# Fitting a nanobody to a nickel transport protein

The site on this nickel transport protein from Kryptobacter tengchongensis poses a problem of mixed chemistry. Its strands display aliphatic and aromatic side chains beside charged ones, and a neighbouring loop exposes polar backbone. A binder has to cover the greasy surface while satisfying the polar groups it takes out of water.

Every structure and binding outcome here is computed, not measured in a laboratory.

Target sequence: MRVKFKKVLNQRLEIILFKNPFSLKIGDEVEAQVLFEGKPLVNKTVMLYSLVQGKVFEQDVKTDKNGVAKFKINNSGFHLIRLVHLRRCEKCSDADWESFWASFSFEIQQR

Starting nanobody: QVQLQESGGGLVQAGGSLRLSCTTSGLVFFIEVLSWFRQAPGEEREFVGAISVANGLTDYADSVKGRFTISRDNAKNTFYLQMNSLKTEDTAVYYCAALMVDPDPPKGITYYWGQGTQVTVSS

Numbering runs sequentially along each chain, without an antibody scheme. Residues belong to the nanobody unless marked as the target's. Each mutant is made from, and compared with, the parent, meaning the best design so far.

## 1. F30->L and Y111->L

Q: In CDR1, F30 rests against target K7 and W101. In CDR3, Y111 hydrogen-bonds to the backbone of target G54. Determine whether predicted binding rises after F30->L and Y111->L.

A: No, it is predicted to fall steeply. No reliable complex emerges. Leucine lacks both an aromatic ring and a hydroxyl, so either substitution could be responsible.

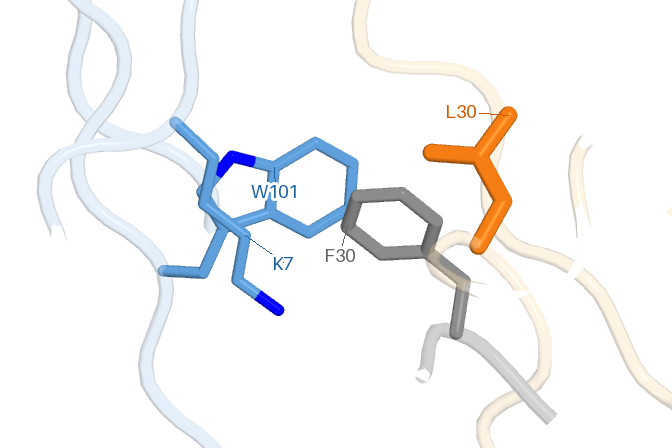
F30->L is shown near target K7 and W101, with the old side chain gray, the new one orange and target residues blue. The close-ups each come from a single predicted structure, whose polar contacts are dashed; the text goes by what most predictions agree on, which may be fewer bonds.

## 2. A54->H and I109->V

Q: A54 in CDR2 grazes target S105, and I109 in CDR3 lies against target Y49. Which direction does modelled binding move with A54->H and I109->V?

A: Downward, in the prediction, so the starting design remains the parent. The mutant cannot be placed with confidence. Histidine may crowd its surroundings, or the shorter valine may cover less surface.

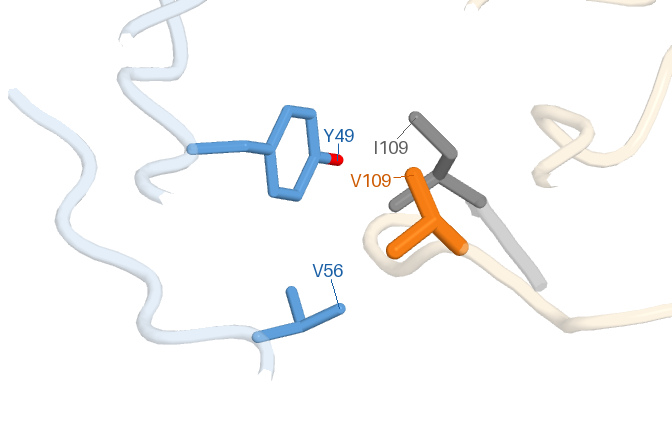
I109->V is shown with target Y49 and V56.

## 3. F30->L and I51->T

Q: F30 contacts target K7 and W101, while I51 in CDR2 brushes target F78. Should I expect F30->L and I51->T to boost binding?

A: No, expect about the same binding, and the parent stays. L30 keeps target W101 but loses K7, and T51 makes no lasting contact. The ring at position 30 seems dispensable, which points toward Y111->L as the trouble in mutant 1.

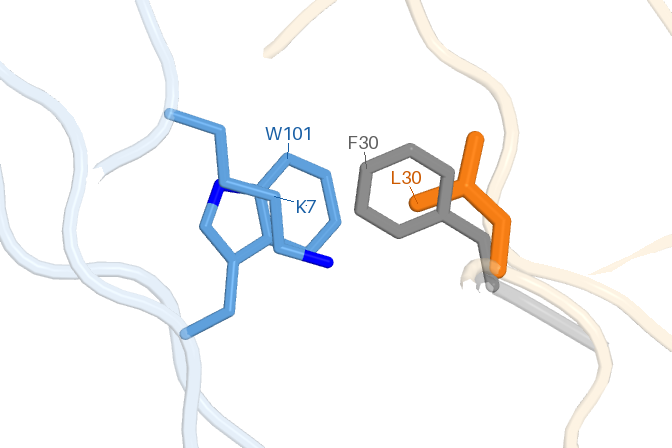
F30->L is shown with target K7 and W101.

## 4. S52->N and P106->F

Q: S52 in CDR2 sits against target F78, and P106 in CDR3 against target V84. What is the expected effect of S52->N and P106->F on binding?

A: They are expected to enhance binding, and this mutant becomes the parent. The nanobody shifts: F106 reaches target F5 and L86, while N52 only skims target F78 and E107. K107 gains a backbone hydrogen bond to target R82 and E32 meets target F78, though F29 and F30 lose packing. The gain may come from the larger hydrophobic side chain or from the repositioning as a whole.

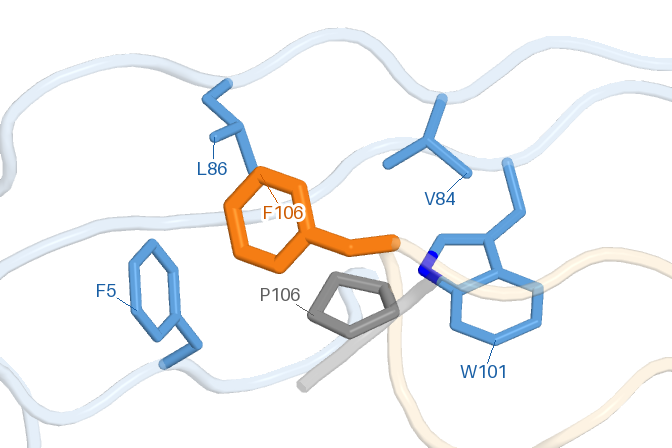
P106->F is shown with target F5, V84, L86 and W101.

## 5. F30->Y, L99->Y and Y111->N

Q: F30 now just reaches target K7, L99 in CDR3 nestles against target L51 and V56, and Y111 both touches and hydrogen-bonds to target G54. Determine whether predicted binding rises after F30->Y, L99->Y and Y111->N.

A: No, computed binding drops sharply, with no dependable binding geometry. Tyrosine may be too bulky for the aliphatic patch at position 99, and asparagine may be too short to reach the target loop.

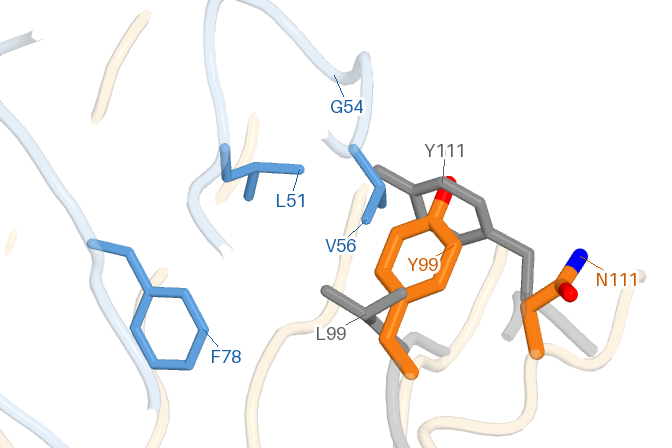
L99->Y and Y111->N are laid onto the parent's pose, with target L51, G54, V56 and F78.

## 6. L57->R, D102->S and I109->V

Q: L57 in CDR2 leans on target E107. In CDR3, D102 lightly touches target R82 and W101, and I109 contacts target Y49 and V56. Which direction does modelled binding move with L57->R, D102->S and I109->V?

A: Upward, by prediction, and all three are carried forward. R57 lies along target Q109 and hydrogen-bonds to it, S102 makes a backbone hydrogen bond to target R82, and V109 retains target V56. Arginine plausibly suits this polar, acidic area better than leucine, but its share of the gain is not isolated.

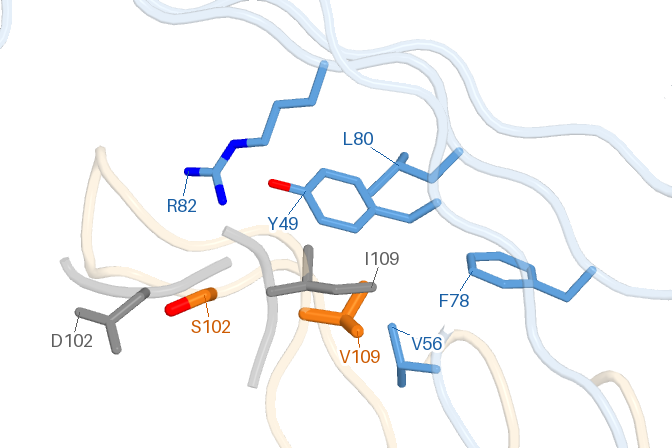
I109->V and D102->S are shown with target Y49, V56, F78, L80 and R82.

## 7. R57->P and S102->Q

Q: R57 hydrogen-bonds to target Q109, and S102 has a backbone hydrogen bond to target R82. Should I expect R57->P and S102->Q to boost binding?

A: No, expect a large decline. The model finds no convincing arrangement. Proline cannot replace arginine's hydrogen bond and may distort CDR2, while glutamine may fit poorly in the CDR3 loop.

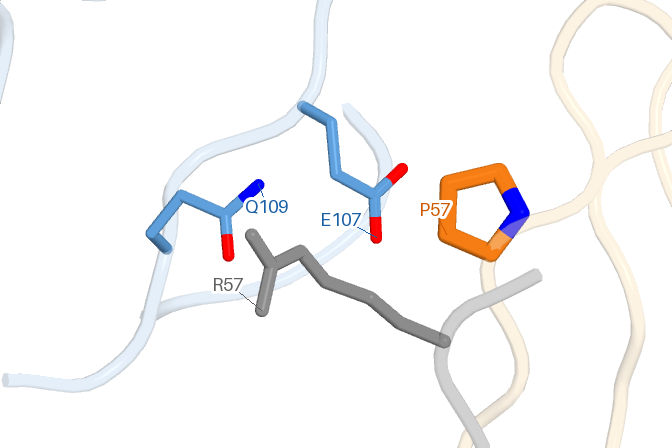
R57->P is shown with target E107 and Q109.

## 8. A54->N, M100->V and Y111->T

Q: Neither A54 in CDR2 nor M100 in CDR3 touches the target consistently, while Y111 bonds to the backbone of target G54. What is the expected effect of A54->N, M100->V and Y111->T?

A: They are expected to diminish binding greatly, and the placement becomes uncertain. Only Y111->T removes a direct contact, making it the natural suspect, although the others could alter loop shape.

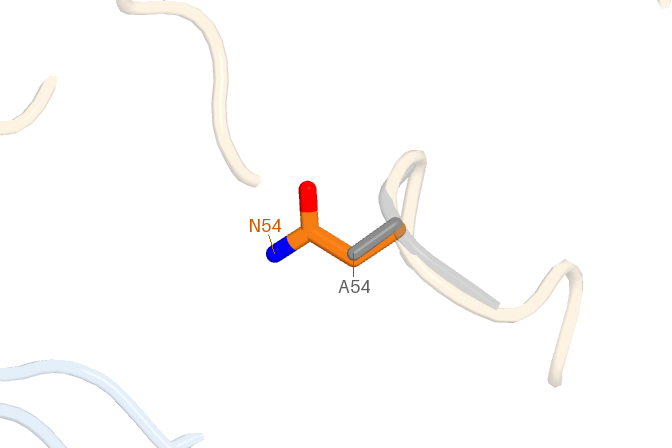
A54->N is laid onto the parent's pose, with no target residue close enough to draw.

## 9. D104->G and Y111->H

Q: D104 in CDR3 grazes target R82, and Y111 hydrogen-bonds to target G54. Determine whether predicted binding rises after D104->G and Y111->H.

A: No, it is predicted to fall far below the parent's. No trustworthy complex results. Histidine can form hydrogen bonds but has less reach than tyrosine, and glycine may loosen the loop.

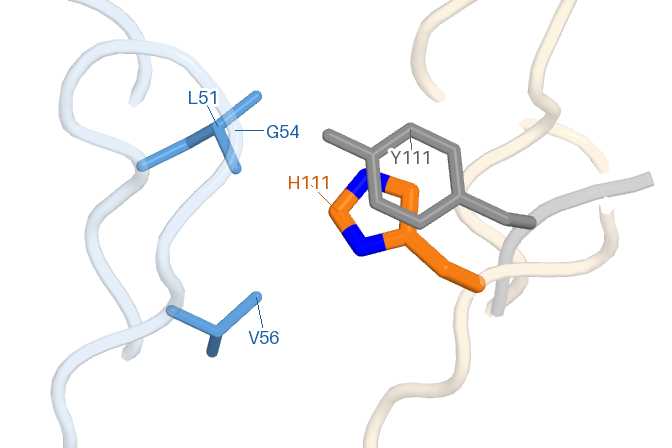
Y111->H is shown with target L51, G54 and V56.

## 10. P103->R and F106->G

Q: In CDR3, P103 brushes target W101, and F106 has no persistent target contact in this parent. Which direction does modelled binding move with P103->R and F106->G?

A: Steeply downward, in the model. Neither new residue holds the target, so direct contacts do not explain the result. Elsewhere, R57 loses its bond to target Q109, V101 leaves target L80, and P105 leaves target V84. Removing a rigid proline while adding a flexible glycine may undo the shape of CDR3.

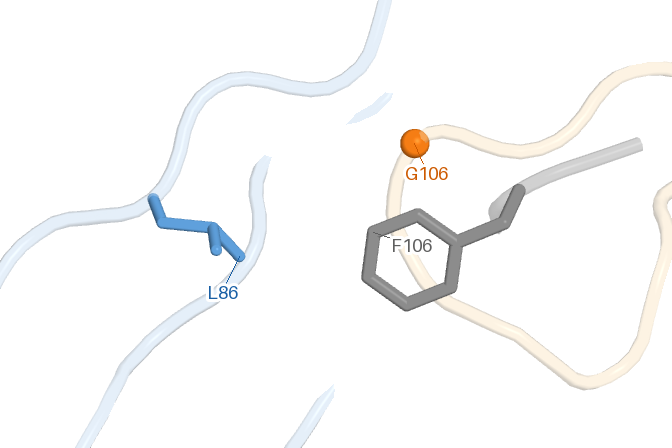
F106->G is shown with target L86.

## 11. V101->P and Y111->F

Q: V101 in CDR3 rests on target L80 and R82, and Y111 bonds to the backbone of target G54. Should I expect V101->P and Y111->F to boost binding?

A: No, expect a severe decline. P101 keeps only target R82. F111 lies against target L51, G54 and V56 but has no hydroxyl for the hydrogen bond. The bonds from R57 to target Q109 and from G108 to target R82 also vanish. The added packing and a new salt bridge from R57 to target E107 apparently cannot compensate.

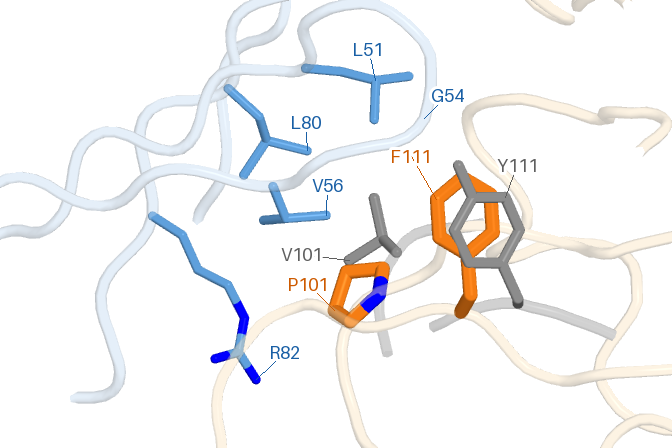
Y111->F and V101->P are shown with target L51, G54, V56, L80 and R82.

## 12. E32->Q, N55->S and V101->P

Q: E32 in CDR1 contacts target F78, N55 in CDR2 hydrogen-bonds to target E107, and V101 covers target L80 and R82. What is the expected effect of E32->Q, N55->S and V101->P?

A: They are expected to have essentially no effect, so none is kept. Q32 and S55 preserve the old contacts, P101 only skims target R82, and N52 loses a hydrogen bond to target E107. Proline's tolerance here suggests that the missing hydroxyl hurt mutant 11, unless the accompanying substitutions mask a cost.

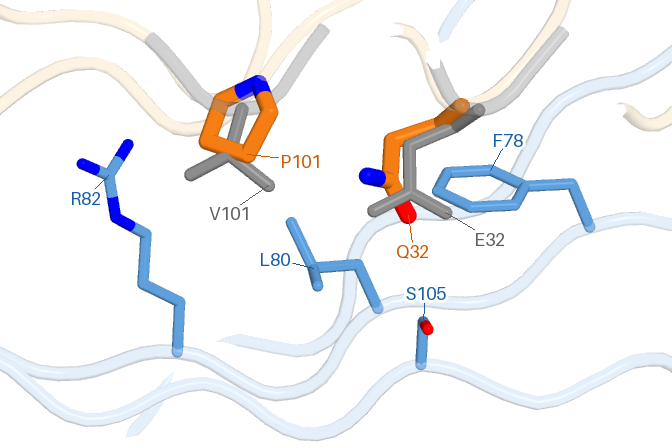
E32->Q and V101->P are shown with target F78, L80, R82 and S105.

## 13. R57->Y and Y111->L

Q: R57 touches and hydrogen-bonds to target Q109, and Y111 bonds to target G54. Determine whether predicted binding rises after R57->Y and Y111->L.

A: No, the prediction is a large fall, without a well-defined complex. Leucine's side chain cannot bond to the target backbone, and tyrosine at 57 removes a positive charge near target E107. Both could matter.

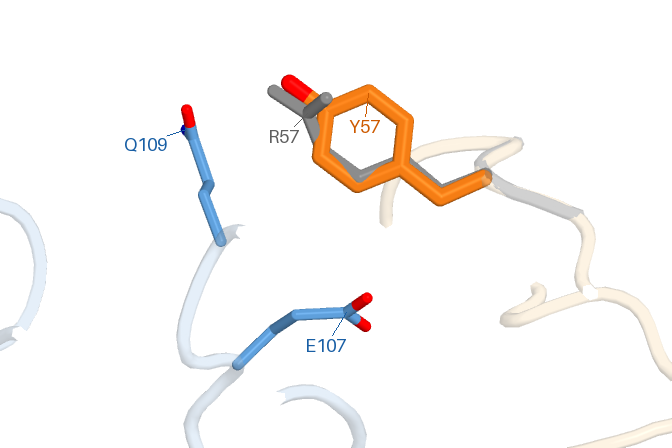
R57->Y is laid onto the parent's pose, with target E107 and Q109.

## 14. V109->M and Y111->S

Q: V109 sits against target V56, and Y111 hydrogen-bonds to target G54 nearby. Which direction does modelled binding move with V109->M and Y111->S?

A: Far downward, as computed, and the nanobody finds no reliable position. Serine keeps a hydroxyl but probably holds it too far from the target loop. The longer methionine may also crowd the interface.

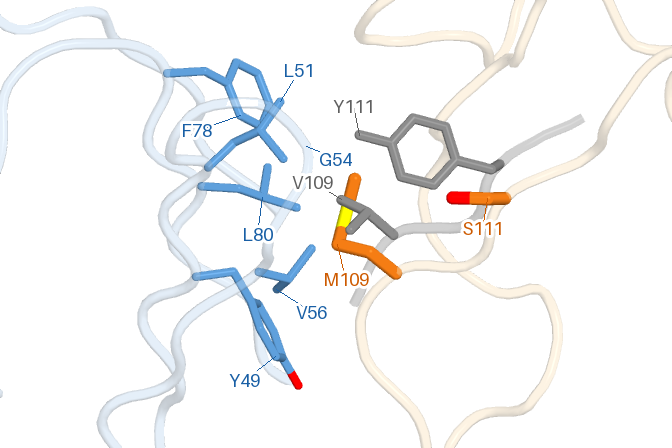
V109->M and Y111->S are shown with target Y49, L51, G54, V56, F78 and L80.

## 15. V53->A and N55->S

Q: In CDR2, V53 makes no stable target contact, and N55 hydrogen-bonds to target E107. Should I expect V53->A and N55->S to boost binding?

A: Yes, a boost is predicted, and this mutant becomes the parent. A53 still makes no stable contact, S55 keeps the bond to target E107, and N52 loses its own. These contacts do not explain the gain. Smaller side chains may let CDR2 settle more comfortably, though N55->S brings no net benefit in mutant 12.

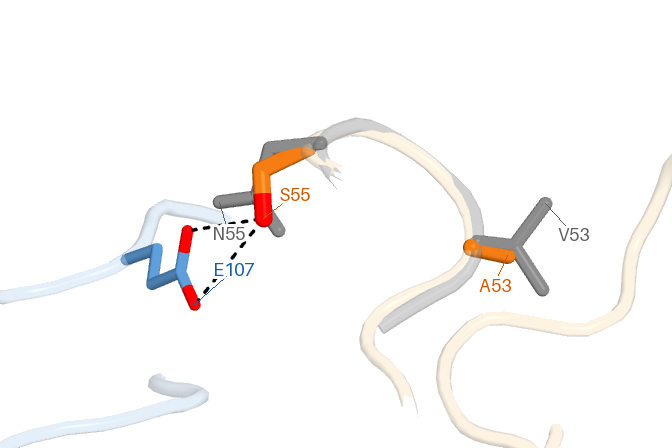
N55->S and V53->A are shown with target E107.

## 16. N52->L, D104->P and G108->M

Q: N52 lies against target E107, while D104 and G108 in CDR3 make backbone hydrogen bonds to target R82. What is the expected effect of N52->L, D104->P and G108->M?

A: They are expected to diminish binding greatly. L52 meets target F78, P104 contacts target V84, S99 and W101, and M108 grazes target Y49 and R82. Both backbone bonds disappear, as do those from S55 to target E107 and from Y60 to target Q53. Extra hydrophobic contact seems a poor exchange for this polar network.

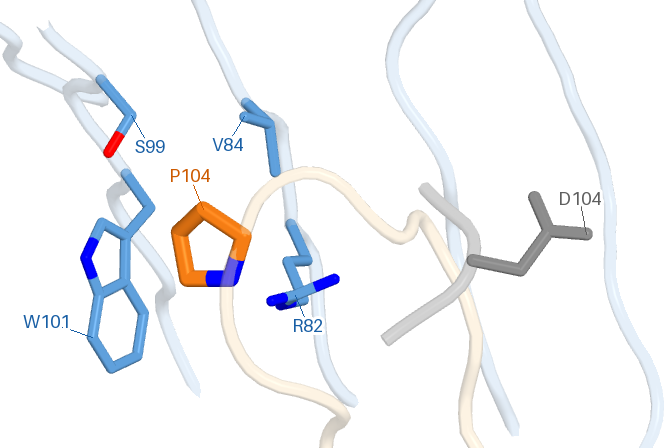
D104->P is shown with the parent laid onto the new pose, beside target R82, V84, S99 and W101.

## 17. L99->F and Y111->T

Q: L99 fits against target L51 and F78, and Y111 touches target G54 and bonds to its backbone. Determine whether predicted binding rises after L99->F and Y111->T.

A: No, modelled binding falls a long way. The nanobody docks differently, with F99 against target V3, F5, L86 and W97, and T111 just reaching target F5. Losing the tyrosine, enlarging residue 99, or both may dislodge it.

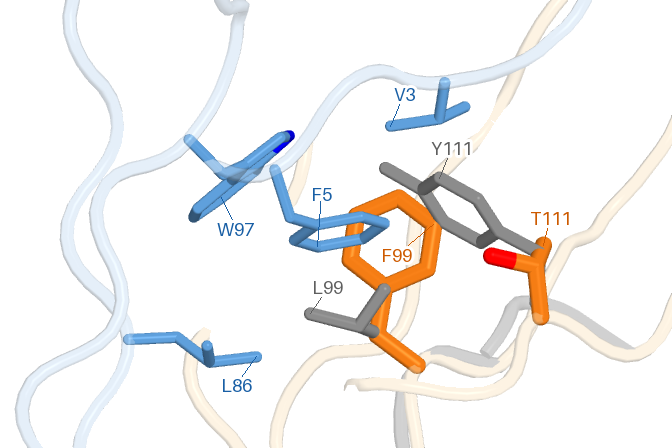
L99->F and Y111->T are shown with the parent laid onto the new pose, beside target V3, F5, L86 and W97.

## What this target wants from a binder

The best design overall is mutant 15, carrying S52->N, V53->A, N55->S, L57->R, D102->S, P106->F and I109->V. It is predicted to bind far better than the starting nanobody, with a confidently modelled interface.

Final sequence: QVQLQESGGGLVQAGGSLRLSCTTSGLVFFIEVLSWFRQAPGEEREFVGAINAASGRTDYADSVKGRFTISRDNAKNTFYLQMNSLKTEDTAVYYCAALMVSPDPFKGVTYYWGQGTQVTVSS

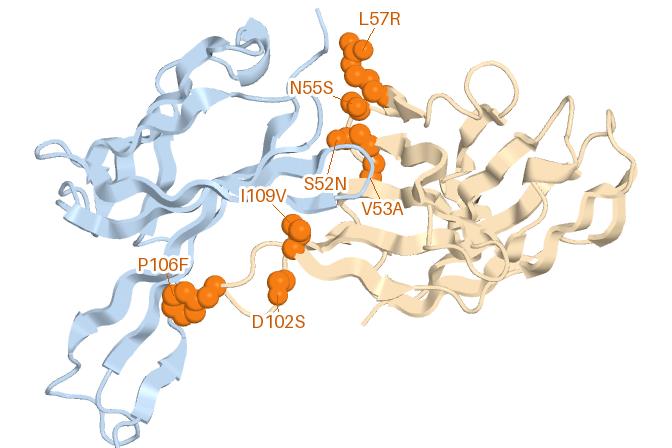
The whole final complex is shown with the target pale blue, the binder pale orange and side chains that differ from the start as orange spheres.

The predictions favor a hydrophobic centre bordered by hydrogen bonds. Modest aliphatic side chains at V33, L99, V101 and V109 cover target L51, V56, F78 and L80, while P105 covers target V84 and W101. Framework F37, F47 and Y60 meet the target loop at Q53 and G54.

At that loop, the predictions favor tyrosine at 111, probably because its ring carries a hydroxyl out to the backbone of target G54. Every mutant replacing it fares far worse, although each also carries other substitutions. Near target E107 and Q109, they favor polar CDR2 side chains: N52, S55 and R57. Around target R82, they favor a CDR3 shaped for backbone hydrogen bonds at S102, D104 and G108.

The predictions argue against replacing Y111, trading those hydrogen bonds for greasy bulk and, less certainly, placing an aromatic ring at 99. They also favor keeping P103 and F106 together, since residues that hardly touch the target may still hold the loop in shape.